The target is a bacterial DUF1203 domain-containing protein.

Target sequence: MKHNFQIKGIDRANIEHLFQLDEAELAQLDAVKMMVDHKPGFPCRVSLQDAEIGEEVLLFSYDHLKVASPYKGHSPVFVRQNATTAQPQINEVPVMLRHRLLSVRAFDEQAMMQTARTVKGEQLEDTIDELFDDAQIQFLQVHNAGPGCYNCAVERV

Starting minibinder: MTPQEKRLFEKLKPLLEKHLTEPIIKEYHPMYLYQLKQMGLSEEEKDEEFDRRLDEFEEEIKEVEAQ

Structure prediction before any mutation:
């Protein structure tokens, strides 16, 4: 591995206000409470762990790329009600990503997408290392293939 | 589950069974339903949009299989 990376989930502080809303307020934001009834199936983007059976999660549209770029965007995400912000180590890939099909999107410093690759989650470390061979690539965003839901960001370290 | 939601799940399931386990296939269905709802489409338009999205996903799967 030629490049060091660090995966970053959603900081709970950025979305914590959603857990204080009542059902009517959540409905106005198109946010949906769900009870986890199978695992895997509810990958939390704050803790970067699949939620446990019996937990409550929130499904909502998250602005994962909020920049002045044609690639600004949002996608539905799950977040566990009681999640703490994930702290992955350098070069650590959270297990929840390893058993999914991923769309790995590579951006330059102006947040212009330079390339994208669909890979098995087991190949994510090697994919990150290959993409970071291009010095123009500043960061990655990892989505699920298919629905295209955002999972996490990948930073160079 | 509404009859449309059930029909959409039955289209999704066989596409994914070779690549993902059933619990993860069950994850994708509510994600697609959420996205379709946010688009403000008629029921017929939802079916057409879902089929288009499944065609796109099938192309992603072909990319993985070619690696």

Every structure and binding outcome here comes from computation, and none has been measured.

E27→D/F57→W leaves the design a much weaker predicted binder, with no reliable pose. In the starting design, E27 on helix 2 lies against target G41 and P43, forms a salt bridge with R100 and hydrogen-bonds to N144, while F57 on helix 3 rests on target A145 and G146. Aspartate may be too short to reach those polar partners, or tryptophan too bulky for its place. The starting design remains the incumbent.

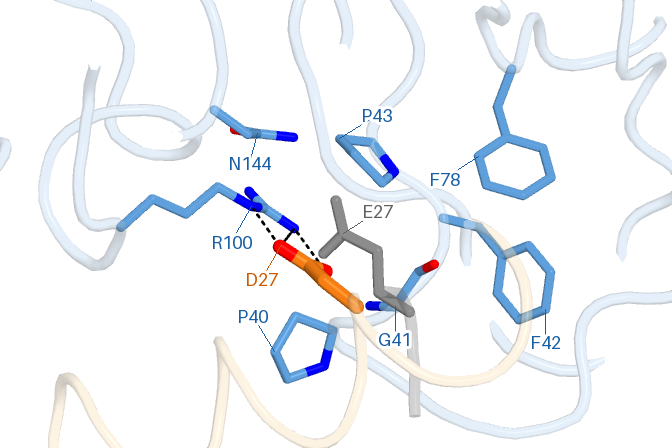
E27→D near target G41, P43, R100 and N144, with the old side chain in gray, the new one in orange and target residues in blue. Throughout, dashed lines are the polar contacts of just the one model drawn; the discussion ignores those that don't recur across predictions.

Set against the incumbent, the E58→R mutant is predicted to bind more tightly. Neither side chain at this helix 3 position makes a lasting contact with the target, and the only addition is binder Y28 meeting target N144. The contacts do not readily explain the gain, though reversing a charge in a glutamate-rich helix could help indirectly. R58 is carried forward.

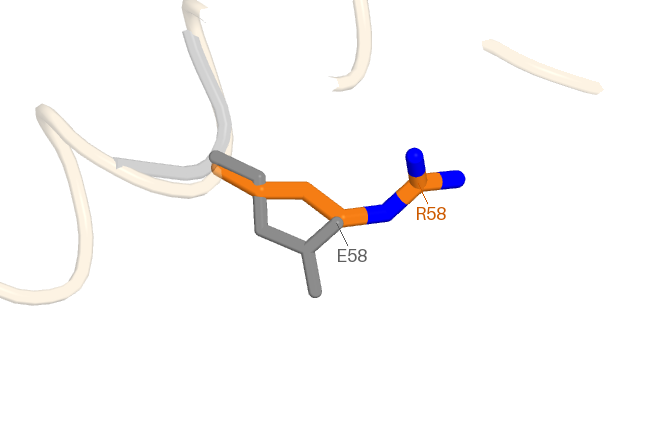
E58→R, with no target residue near enough to be drawn.

The Y34→S mutant is predicted to bind less avidly than the incumbent. Binder Y34, on helix 2, spreads over target D30, L59, F60 and P76 and hydrogen-bonds to the backbone of D30 and S61. Serine reaches only P76, and binder P23 also loses its backbone hydrogen bond to target H38. A small side chain probably leaves too much of this patch uncovered, and Y34 stays.

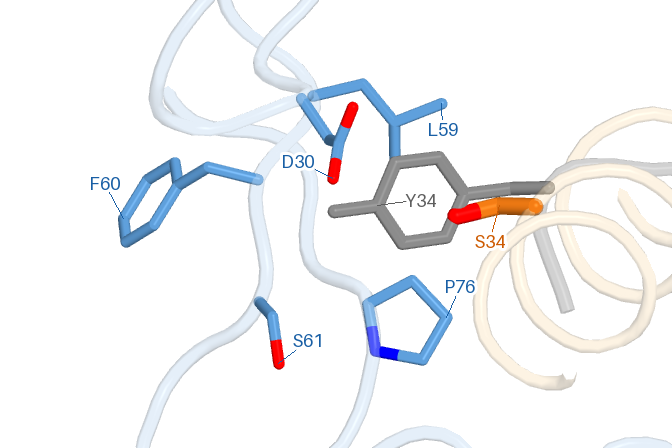
Y34→S beside target D30, L59, F60, S61 and P76.

As modelled, M31→I/F57→I should bind about as well as the incumbent. On helix 2, isoleucine keeps methionine's largely nonpolar surroundings of target L59, P76, F78, P147 and C149, giving up only V77. I57 keeps target G146 but lets go of A145. Binder Y28 and Y32 gain hydrogen bonds to the backbone of that same loop, which may offset small losses elsewhere. Neither substitution is adopted.

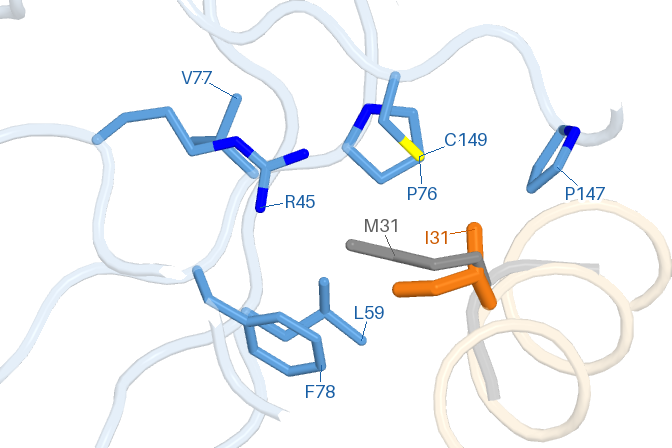
M31→I among target L59, P76, V77, F78, P147 and C149.

L20→I/E60→S produces far looser predicted binding than the incumbent. Binder loop residue L20 touches target R100 and L101, whereas isoleucine touches only L101. On helix 3, E60 lies against target A145 and hydrogen-bonds to the G146 backbone, and serine does neither. Binder E63 also loses a hydrogen bond to target T118, and Q35 its packing against P147. Serine's short reach is a plausible cause, but the two substitutions cannot be separated, and both are dropped.

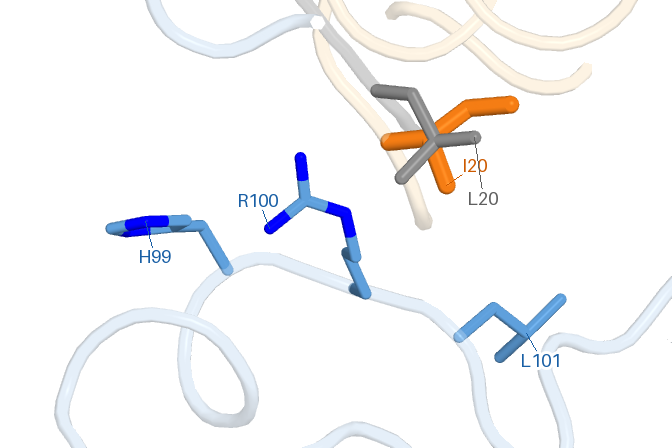
L20→I next to target H99, R100 and L101.

Y32→S makes for a much weaker predicted binder, and the model no longer places it with confidence. The ring of Y32, on helix 2, sits against target G146 and P147. Glycine and proline offer a good surface for a flat aromatic group, which serine cannot supply. As this substitution comes alone, the position clearly matters to the prediction, although the ring may also support the binder's own fold. Y32 is retained.

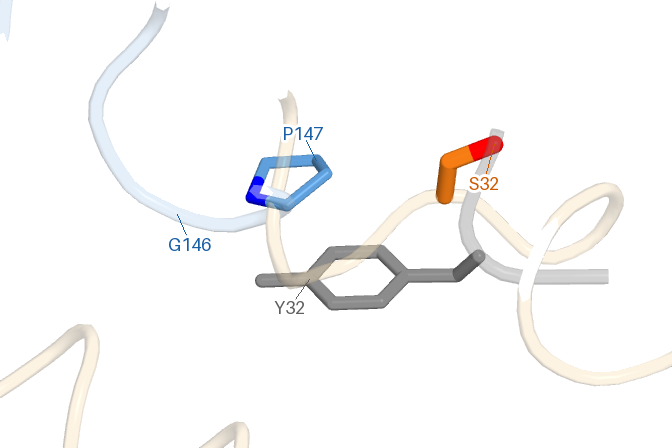
Y32→S, laid onto the earlier design's pose, beside target G146 and P147.

For I24→W/K26→H, predicted binding falls far below the incumbent's, and no dependable pose emerges. Both positions are on helix 2, where I24 contacts target P40, H99 and R100, and K26 lies against target H38 in the starting design. Tryptophan could crowd the space that isoleucine occupies, but the histidine may contribute too. The incumbent stands.

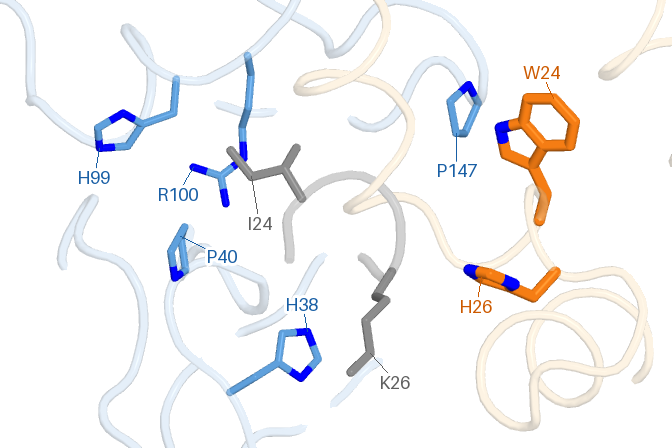
I24→W/K26→H, laid onto the earlier design's pose, near target H38, P40, H99 and R100.

The Y34→F mutant is expected to bind about as well as the incumbent. Phenylalanine gives up the hydrogen bonds to the target backbone yet still covers D30, L59, F60, S61 and P76. Taken with the serine result, this suggests that the ring does the work and the hydroxyl is dispensable. With nothing gained, tyrosine stays.

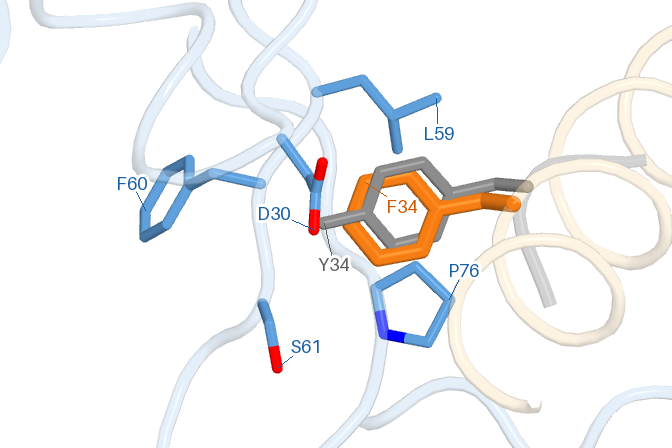
Y34→F against target D30, L59, F60, S61 and P76.

I24→Q is computed to hold the target about as tightly as the incumbent does. Glutamine trades isoleucine's packing on target P40, H99 and R100 for a hydrogen bond to the H99 backbone. Binder Q38 picks up target D30, while binder L20, P23 and Y28 lose their contacts with R100, H38 and N144, respectively. Position 24 apparently need not be hydrophobic, though I24 is kept.

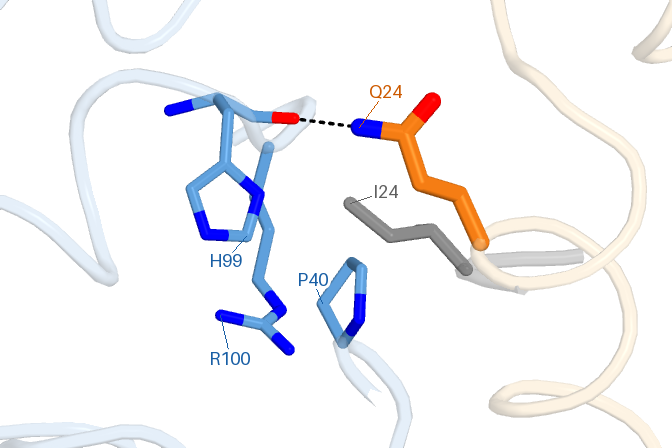
I24→Q near target P40, H99 and R100.

I24→G gives predicted binding roughly equivalent to the incumbent's. Glycine only grazes target P40, and the same contacts of binder L20, P23 and Y28 disappear. Since even removing the side chain costs nothing evident, its packing seems to add little. If tryptophan is responsible for the earlier lost pose, excess bulk is the likelier reason. The incumbent is unchanged.

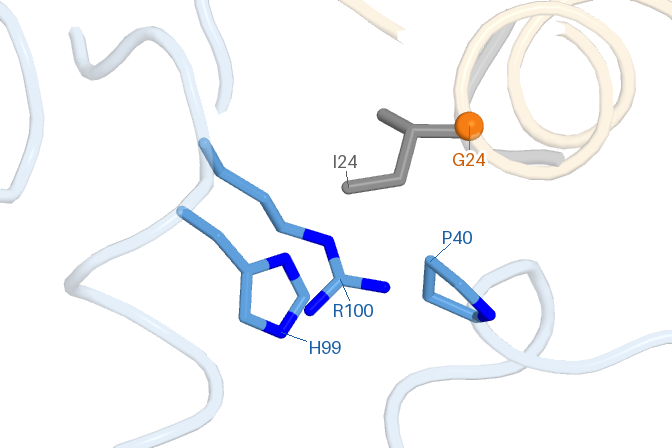
I24→G near target P40, H99 and R100.

E27→K/M31→I leaves a far weaker predicted binder that settles into no convincing pose. I31 is tolerated alongside I57, where it keeps most of methionine's contacts, so suspicion falls on the lysine. It replaces the salt-bridge partner of target R100 with a positive charge that would be expected to repel the arginine. Both substitutions are discarded.

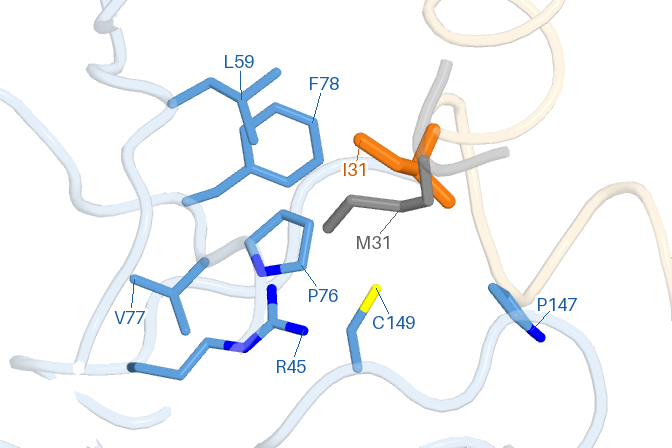
M31→I amid target L59, P76, F78, P147 and C149.

Compared with the incumbent, the V64→L mutant comes out about level in predicted binding. Near the end of helix 3, leucine touches the same target residues as valine: L101, T118, V119 and K120. Binder H19 gains contact with L101, while Y28 leaves target N144. The site seems to have room for the extra carbon without rewarding it, so V64 remains.

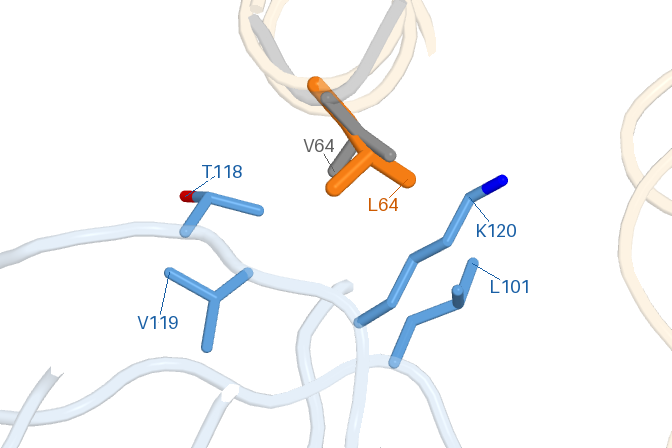
V64→L against target L101, T118, V119 and K120.

The Y34→R mutant is predicted to bind less avidly than the incumbent. Of tyrosine's target partners, arginine keeps only L59, and does not pair with the acidic D30. The hydrogen bonds from binder P23 to target H38 and from E27 to N144 also vanish, as does the contact of Y28 with N144. A long, flexible, charged side chain appears to be a poor stand-in for an aromatic ring here, and it is not adopted.

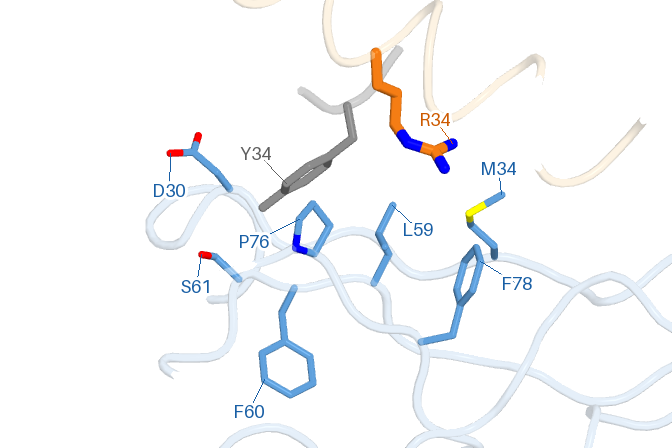
Y34→R near target D30, L59, F60, S61 and P76.

L20→Q/Q35→S is expected to bind far less tightly than the incumbent, and its placement on the target is uncertain. Glutamine puts a polar group where L20 meets target R100 and L101. Serine shortens Q35 on helix 2, which lies against target P76 and P147 and hydrogen-bonds to the P147 backbone. Either loss could be decisive, and neither substitution goes forward.

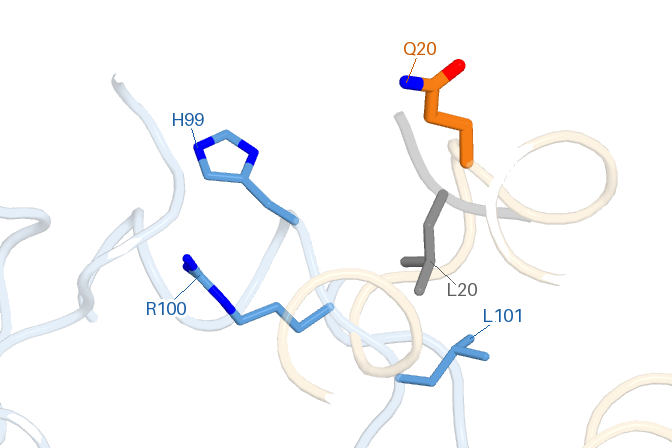
L20→Q, laid onto the earlier design's pose, beside target H99, R100 and L101.

P30→L/E60→Q produces tighter predicted binding than the incumbent. Binder L30 touches target M34 as proline does, but may make helix 2 more regular. Q60 preserves the contact with target A145 and the hydrogen bond to the G146 backbone, and adds T118. Its neutral amide can donate a hydrogen bond as well as accept one, which may suit this backbone-lined spot.

Elsewhere, binder Y28 gains packing on target R100 and a hydrogen bond to the L101 backbone, and H19 reaches L101. Binder I24 leaves target H99, and P23 and E27 lose their hydrogen bonds to H38 and N144. Neither substitution can be credited alone, and both join R58 in the new incumbent.

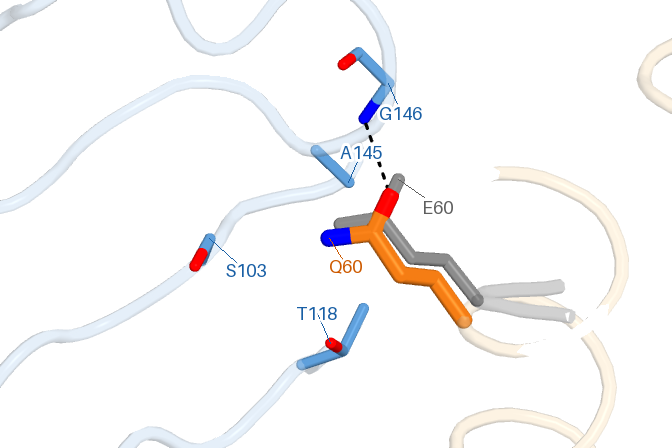
E60→Q among target S103, T118, A145 and G146.

V64→Y/Q67→H yields an about equally good predicted binder. Tyrosine keeps all of valine's target partners, again suggesting spare room, while histidine at the binder's C-terminus gives up glutamine's hydrogen bond to the target T118 backbone. Binder H19 swaps its contact with target L101 for a backbone hydrogen bond to K120, and Y28 leaves R100. This end of the binder looks forgiving, and the incumbent holds.

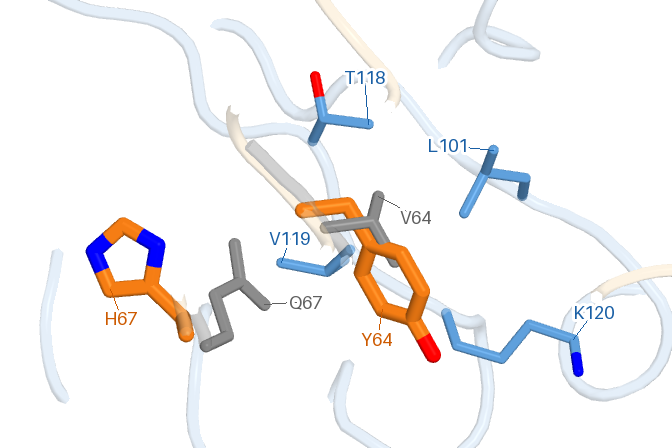
V64→Y/Q67→H near target L101, T118, V119 and K120.

Relative to the incumbent, the L16→I/E27→W mutant is predicted to bind more weakly. L16, on helix 1, only brushes target L101, and isoleucine makes no lasting contact. W27 lies against target G41, P43, F78, R100 and N144, and removes an acid from the vicinity of D50, but forfeits the R100 salt bridge. Binder L30 gains target F42 and F78, while Y28 loses R100 and N144. The broader packing probably fails to repay these losses, although I16 cannot be ruled out as a cause. Neither substitution is kept.

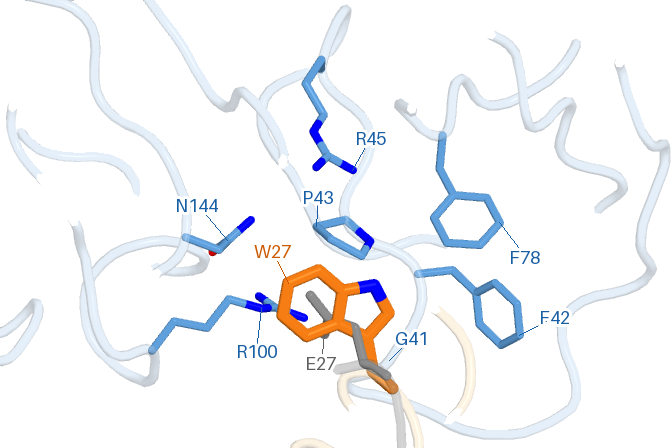
E27→W among target G41, P43, F78, R100 and N144.

The best design overall carries P30→L/E58→R/E60→Q. It has a confidently modelled interface and is predicted to bind far better than the starting design.

Final minibinder: MTPQEKRLFEKLKPLLEKHLTEPIIKEYHLMYLYQLKQMGLSEEEKDEEFDRRLDEFREQIKEVEAQ

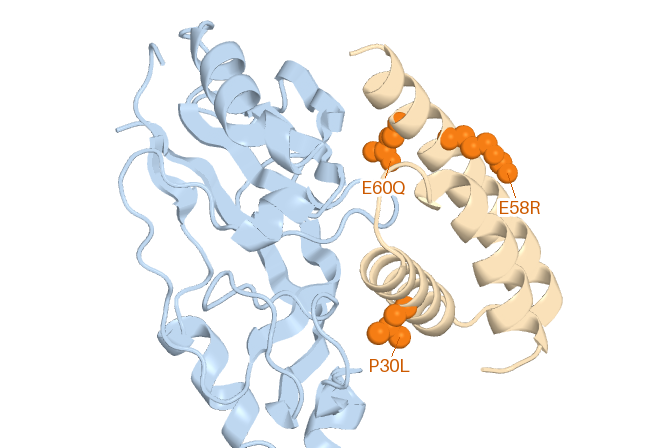
The whole final complex, with the target in pale blue, the binder in pale orange and the side chains that differ from the start as orange spheres.

The predictions favor a binder whose helix 2 covers target L59, P76 and F78 and, together with helix 3, grips the loop from A145 to C149. The firmest evidence supports tyrosine at binder position 32, against target G146 and P147, and tyrosine or phenylalanine at 34, over L59 and P76. Serine is disfavored at both, as is arginine at 34. Position 31 suits a nonpolar side chain, either methionine or, in one pairing, isoleucine.

Glutamate is the preferred choice at binder position 27, facing target R100. Every replacement tried fares worse, though each comes with a second substitution. On similarly paired evidence, the predictions favor keeping L20 against target R100 and L101, Q35 against P147, and a side chain at 60 long enough to reach the G146 backbone. They also favor L30 and Q60 together, and R58 despite its lack of steady target contact. Positions 24 and 64 offer the most freedom, but tryptophan at 24 or 57 warrants caution, since each appears in a mutant that loses its predicted pose.